# Mutating a minibinder against a bacterial dTTP/UTP pyrophosphatase

The starting design is a helical, 90-residue minibinder that rests its third helix, the following loop and the start of its fourth helix against a bacterial dTTP/UTP pyrophosphatase. All structures and outcomes here come from computation, not from experiment.

Target sequence: MKEALILASASPRRRELLAGLGLRFQIVPSRVEEPPIGDHPDEGVRALAASKAREISTRFPEAWVLAADTIVVLGGKVFGKPADEKDAEEMLRQLSGRTHEVLTAVSLAHRGRGFFQTQAVRTQVSFRDLKDGEIRAYVKTGEPMDKAGAYGIQGVGAFLVQRVHGSYTNVVGLPLAETVDLLMKHGVIEPSA

Starting binder: SEEDKEEAYASIEEMAKYLYIEEGEEPTEEQVDELYAEFRKAVLAGDRAGFEALFDKAFDKAIERNAGTDEEYPPLARDELWEKLKKASQ

Predicted complex (target, then binder):
Amino acid sequence: MKEALILASASPRRRELLAGLGLRFQIVPSRVEEPPIGDHPDEGVRALAASKAREISTRFPEAWVLAADTIVVLGGKVFGKPADEKDAEEMLRQLSGRTHEVLTAVSLAHRGRGFFQTQAVRTQVSFRDLKDGEIRAYVKTGEPMDKAGAYGIQGVGAFLVQRVHGSYTNVVGLPLAETVDLLMKHGVIEPSA
Amino acid sequence: SEEDKEEAYASIEEMAKYLYIEEGEEPTEEQVDELYAEFRKAVLAGDRAGFEALFDKAFDKAIERNAGTDEEYPPLARDELWEKLKKASQ
């Protein structure tokens, strides 16, 4: 890799996904404030990912900067990270037995090269019908508290999910197929033996 | 060379879309010519800071606008545009 790659995210899940490809990169979390995404989920998630990429690209103008933002959407309502356990339980009750969307925006920027692009990836996720007891038990694990929609598909929360239509890694937090295509297209990474 | 001029001009024409125009319209030839002249003046004067300020302004506007679409913003790299403007035909 000729130029540095920076992941502008504090998410352990995104770090692990990207590292799993054998890529070398630096982690520089964005300091951009993240206001609640309002009535336009696609626009909002794209704007946040772009804002993170812009902020880090200003500080590191000769690096490739990869940023992302993920939300859960059901019926037009955006589900962010729960404020507390009660909020997490309520989110899970609303998602129970229904199909929601996970929407991740991925932004790639390089200020010195004058390059910028954002892509958004949607994945449908269907939940089992959840009883109150299992919702409370899951929330007590603490796993929901740093995740959009109060759940994670990789850990204990895998049992919530009946079906995924789309990108599994998008549901985790970084759509790897689309991310790799973007990075390879622009020579950020090369195929290796 | 004339090839360097053509490549620099094409890149600056792309930048003009974000600096002068709201969505859905193309910049006028006069707007593109003025921006080209501004860039070239900075390069020929050795004004790297002024050149970078112009370049970065277009970049920041492109980020703001293109976040809402999948369209990429792919002008020439900053150093490449600088060198081509130095070498461009008069």
């Amino acid at each position: 890799m000729k130029e540095a790659l920076i992941l502008a995210s504090a998410s352990p899940r995104r770090r692990e996904l990207l590292a799993g490809l054998g890529l070398r990169f630096q982690i520089v979390p964005s300091r951009v404030e993240e206001p609640p995404i309002g009535d336009h989920p696609d626009e909002g998630v794209r704007a946040l990912a772009a804002s993170k990429a812009r902020e880090i690209s200003t500080r590191f103008p000769e690096a490739w900067v990869l940023a992302a933002d993920t939300i859960v959407v059901l019926g037009g309502k955006v589900f962010g990270k729960p404020a507390d356990e009660k909020d997490a339980e309520e989110m899970l009750r609303q998602l129970s037995g229904r199909t929601h969307e996970v929407l991740t925006a991925v932004s790639l920027a390089h200020r010195g090269r004058g390059f910028f692009q954002t892509q958004a990836v949607r994945t449908q996720v269907s939940f089992r019908d959840l009883k109150d007891g299992e919702i409370r038990a899951y929330v007590k694990t603490g796993e929901p508290m740093d995740k959009a929609g109060a759940y994670g598909i990789q850990g204990v929360g895998a049992f919530l999910v009946q079906r995924v239509h789309g990108s599994y890694t998008n549901v985790v937090g970084l759509p790897l197929a689309e991310t790799v295509d973007l990075l390879m297209k622009h020579g950020v990474i090369e195929p290796s033996a | 060379s004339e090839e360097d001029k053509e490549e620099a001009y094409a890149s600056i024409e792309e930048m003009a879309k974000y600096l002068y125009i709201e969505e859905g319209e193309e910049p006028t030839e006069e707007q593109v010519d003025e921006l080209y002249a501004e860039f070239r003046k900075a390069v020929l004067a050795g004004d790297r800071a002024g050149f970078e300020a112009l370049f970065d302004k277009a970049f920041d506007k492109a980020i703001e606008r293109n976040a809402g679409t999948d369209e990429e913003y792919p002008p020439l790299a900053r150093d490449e545009l600088w060198e081509k403007l130095k070498k461009a035909s008069q």

The binder's F59 and I63 lie against a patch around the target's F116, and binder Y73 pairs backbone to backbone with that strand residue. Nearby, binder D60, D70 and E72 form salt bridges with basic target side chains. Each design is made from, and compared with, the best one so far: the baseline.

## D56E/E72D

Q: What happens when two acidic side chains trade lengths?

A: D56E/E72D is predicted to be very harmful. In the baseline, D56 on helix 3 touches the target's R111, while loop residue E72 lies against target F115 and Q117 and reaches K185 and H186. The mutant cannot be placed reliably on the target. Charge is conserved, so geometry probably matters, though either mutation could be responsible.

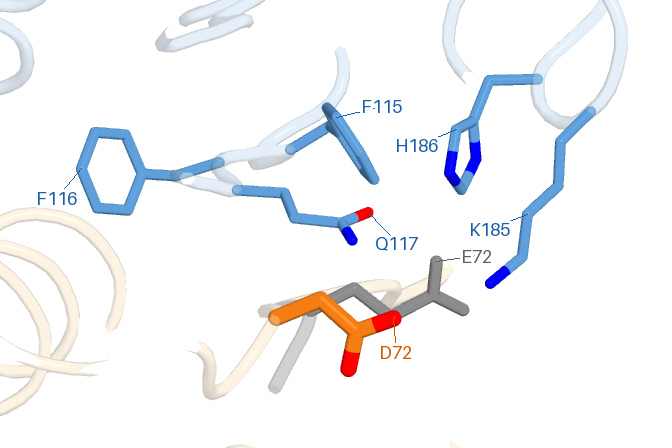
E72D near target F115, Q117, K185 and H186, with the old side chain gray, the new one orange and the target blue. The close-ups each come from a single predicted structure, whose polar contacts are dashed; the description keeps to bonds found in a majority of the models.

## F55A/E72V

Q: How do two small nonpolar replacements fare?

A: The prediction is that F55A/E72V is harmful. On helix 3, A55 gives up the contact F55 had with the target's G114. V72 still meets target F115 and Q117, but valine can neither form a salt bridge with K185 nor hydrogen-bond to H186. Binder R78 also loses its salt bridge with target E62.

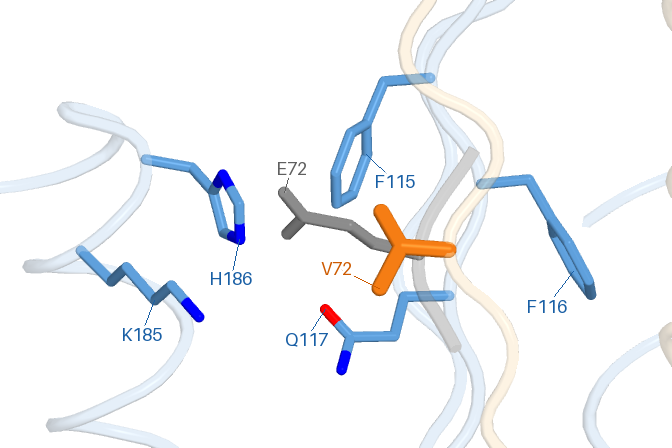
E72V beside target F115, Q117, K185 and H186.

## D70V/E72D

Q: What if one loop acid turns nonpolar and another gets shorter?

A: D70V/E72D is predicted to do great harm, and no dependable binding arrangement emerges. Baseline D70 forms a salt bridge with the target's R46 and a backbone hydrogen bond with Q117. Valine removes that charge, while aspartate at 72 may fall short of the glutamate's partners.

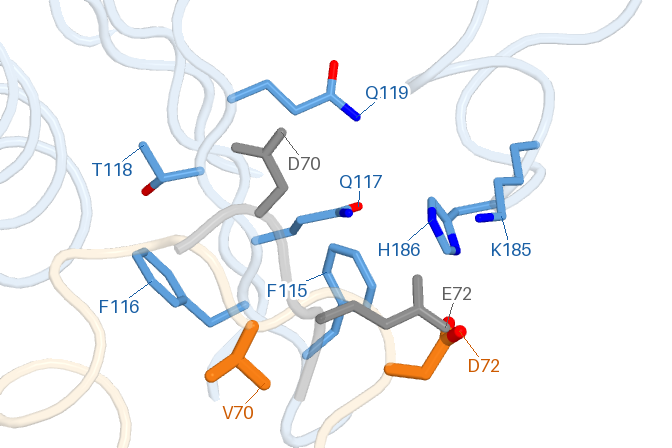
D70V/E72D laid onto the baseline's pose, near target F115, Q117, K185 and H186.

## D70E/E71L

Q: What about a longer acid at 70, with leucine next door?

A: This pair is predicted to be harmful. E70 only grazes the target's R46 and T118, losing the aspartate's salt bridge and hydrogen bond. L71 stays as peripheral as E71 was. New bonds from the binder backbone to target R46 and A47 apparently do not compensate.

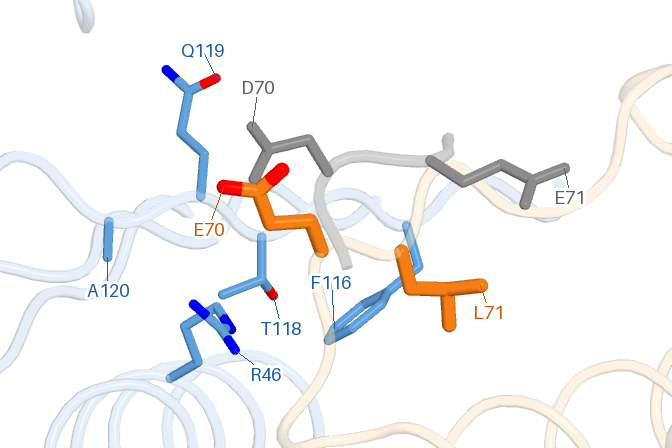
D70E/E71L near target R46, F116, T118 and Q119.

## L76Y

Q: Does an aromatic ring at loop position 76 matter?

A: L76Y is predicted to be harmless, with no real gain either. Leucine and tyrosine both just brush the target's R113, so the ring seems to find little to rest on. The baseline stays.

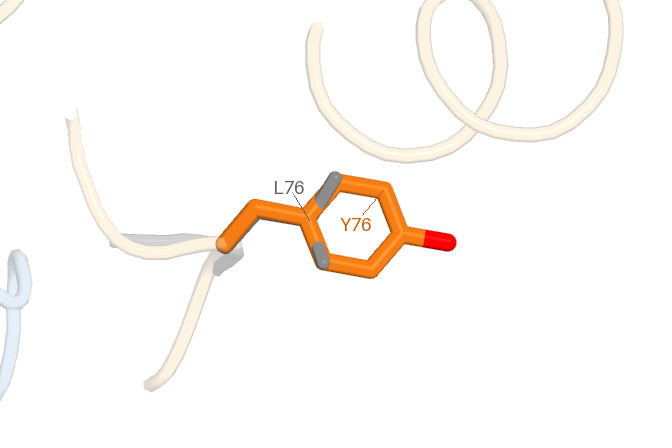
L76Y, with no target residue close enough to draw.

## D60H/A77E

Q: What comes of removing an acid from helix 3 and adding one to the loop?

A: D60H/A77E is predicted to be severely harmful, leaving the binder without a trustworthy placement. Baseline D60 pairs with the target's R54 and R111, and A77 sits against target R113. A mostly neutral histidine would be a poor partner for arginines, but its effect cannot be separated from that of A77E.

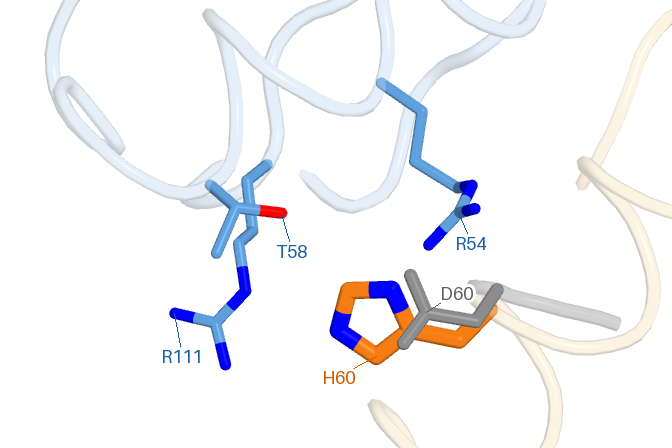
D60H near target R54, T58 and R111.

## I63V

Q: What does trimming one carbon from helix 3 do?

A: I63V is predicted to be helpful and becomes the baseline. Valine touches the same target residues as isoleucine: A50, R54 and F116. The smaller side chain may fit more comfortably, although the contacts alone do not explain the gain.

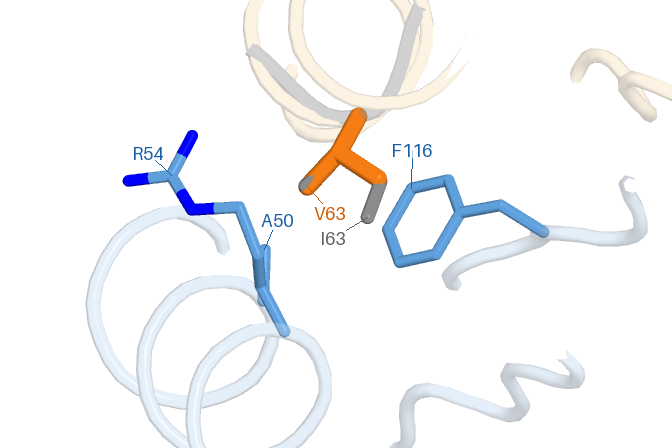
I63V among target A50, R54 and F116.

## E72K

Q: What happens when the charge at 72 is reversed?

A: On its own, E72K is predicted to be harmful. Lysine keeps the contacts with the target's F115 and Q117 but loses the bonds to K185 and H186. The baseline's backbone hydrogen bond from binder A67 to target R46 also disappears. Together with the earlier variants, this suggests that the site prefers both the charge and the reach of glutamate.

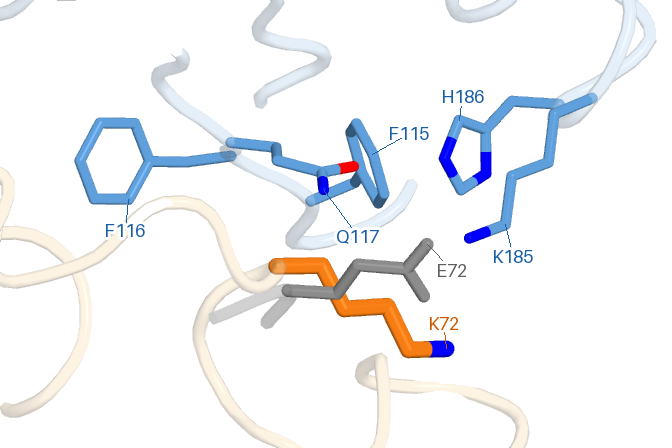
E72K beside target F115, Q117, K185 and H186.

## F59Y

Q: How does the ring at 59 respond to a hydroxyl?

A: Small as it is, F59Y is predicted to be very harmful. On helix 3, F59 nestles among the target's H110, R111, G114, F115 and F116. Tyrosine gains a hydrogen bond to the target's F115 backbone but loses H110, while binder V63 parts from target A50. The hydroxyl probably nudges the helix out of a snug fit.

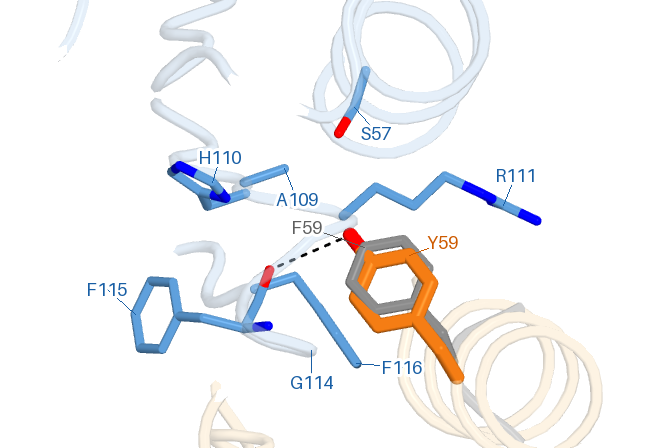
F59Y among target H110, R111, G114, F115 and F116.

## D70E/E72N

Q: What if the loop has glutamate at 70 and an amide at 72?

A: Substantial harm is predicted for D70E/E72N. Both residues lose their salt bridges and hydrogen bonds, with E70 merely skimming the target's Q117 and N72 skimming F116. Binder F59 and N66 shed contacts too, suggesting that this loop helps seat helix 3.

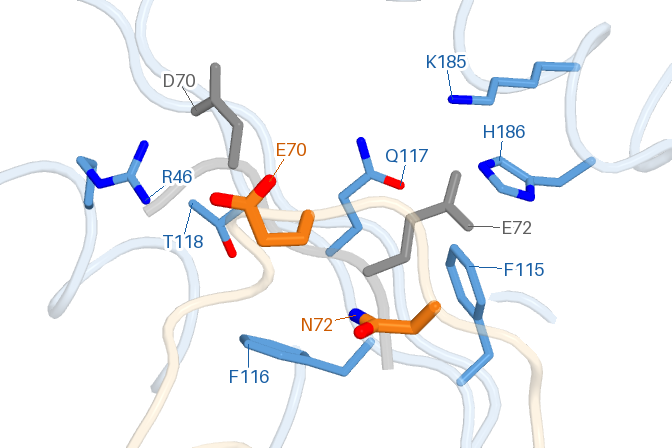
D70E/E72N near target R46, F116, Q117, K185 and H186.

## T69D/P75D

Q: How does the loop take two extra acids?

A: T69D/P75D is predicted to be harmful. The backbone hydrogen bond from T69 to the target's R46 goes, as does the close contact between P75 and target G114. Neither aspartate forms a salt bridge, despite arginines nearby, and losing proline may loosen the loop.

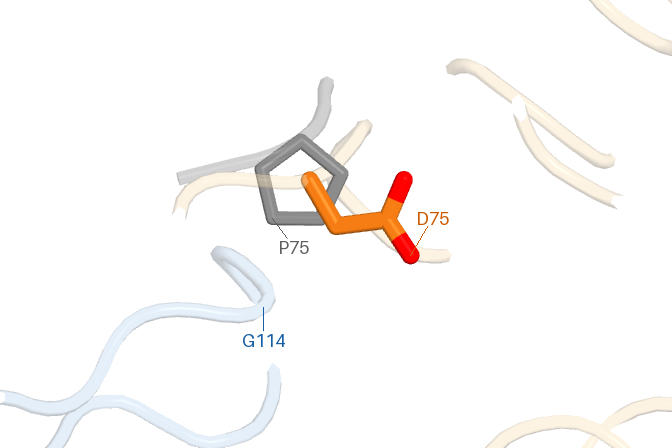
P75D next to target G114.

## Y20K/P74L

Q: What do a lysine on helix 1 and a leucine in the loop bring?

A: Y20K/P74L is predicted to be very helpful, and both mutations join the baseline. P74 hardly reached the target's G114, whereas L74 rests against target F115, even as binder F59 loses contact with F115 and F116. Position 20 makes no lasting target contact either way. Leucine covering an aromatic ring is a plausible source of the gain, but neither mutation is tested alone.

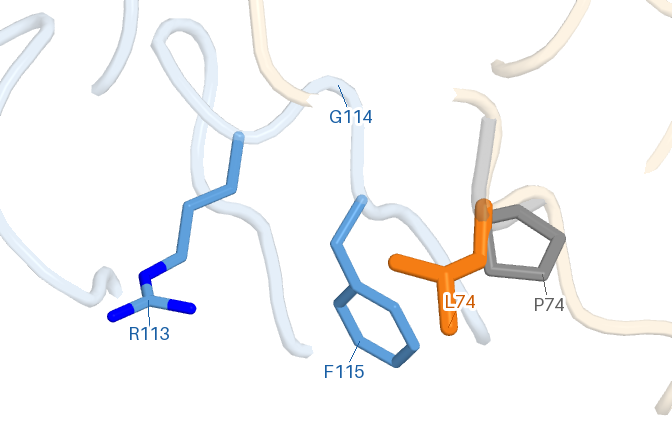
P74L near target R113, G114 and F115.

## K87E

Q: Does a charge reversal on helix 4 register?

A: K87E is predicted to be harmless. Neither side chain holds a contact with the target, which probably explains why little changes. The baseline keeps K87.

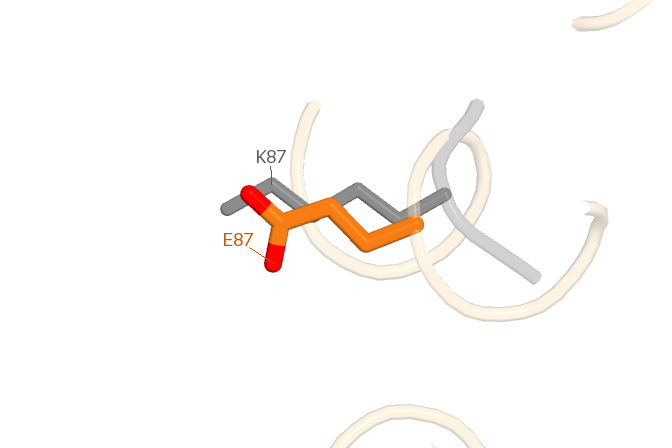
K87E, with no target residue near enough to show.

## E6A/K57E

Q: What about charge changes on helices 1 and 3?

A: The prediction for E6A/K57E is neutral: harmless, but no advance. Neither position engages the target before or after, and the mutations are not carried forward.

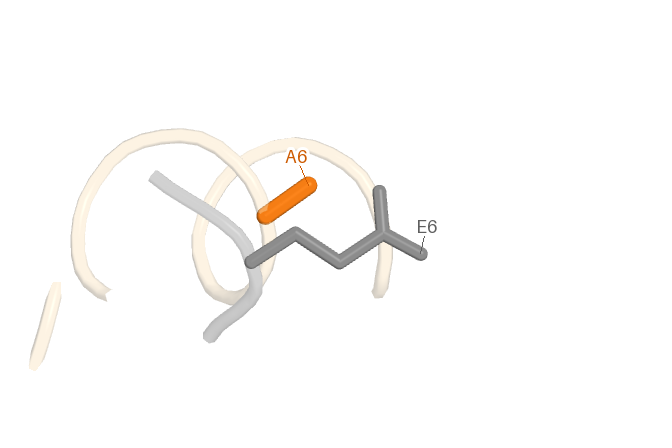
E6A, with no target residue in drawing range.

## F55M/L76V

Q: How do methionine at 55 and valine at 76 work together?

A: F55M/L76V is predicted to be helpful and becomes the baseline. M55 lets go of the target's G114, and V76 only brushes R113 and G114. Binder F59 regains target F116, while binder R78 leaves target E62 and settles near the like-charged R111. These mixed changes do not clearly explain the gain, and neither mutation can claim it alone.

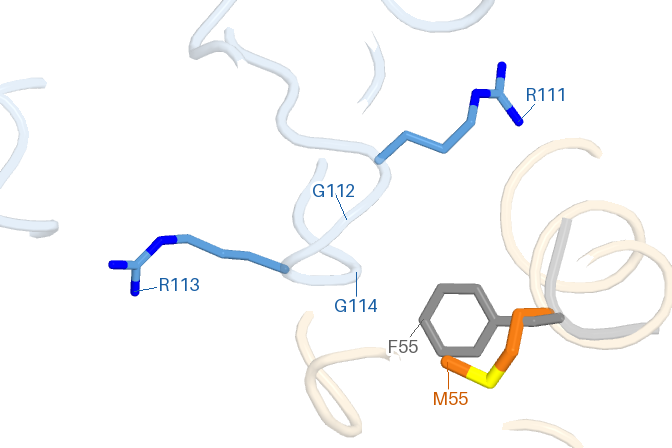
F55M near target R111, G112, R113 and G114.

## What this target wants

The best design overall is Y20K/F55M/I63V/P74L/L76V, predicted to be far better than the start, with a confidently modelled interface.

Final binder: SEEDKEEAYASIEEMAKYLKIEEGEEPTEEQVDELYAEFRKAVLAGDRAGFEALMDKAFDKAVERNAGTDEEYLPVARDELWEKLKKASQ

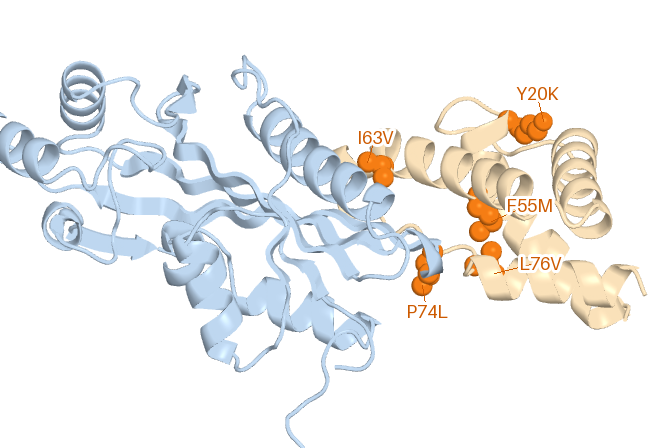
The final complex, with the target pale blue, the binder pale orange and the mutated side chains as orange spheres.

The predictions favor a close nonpolar fit around the target's F115 and F116: phenylalanine at binder position 59, valine at 63 and probably leucine at 74. Binder Y73 keeps its backbone paired with the target strand, and R78 bonds backbone to backbone with target G112.

Around that core, they favor keeping the original acids. Binder D56 and D60 pair with target R111, D60 also with R54, and D70 with R46, though none is tested singly. Glutamate is preferred at 72, where the final model retains the hydrogen bond to target H186 but not the salt bridge to K185.

The predictions argue against a hydroxyl on F59, lysine at 72, resizing the interface acids and adding aspartates at 69 and 75 together. Binder positions 6, 57, 76 and 87 appear tolerant of the changes tried.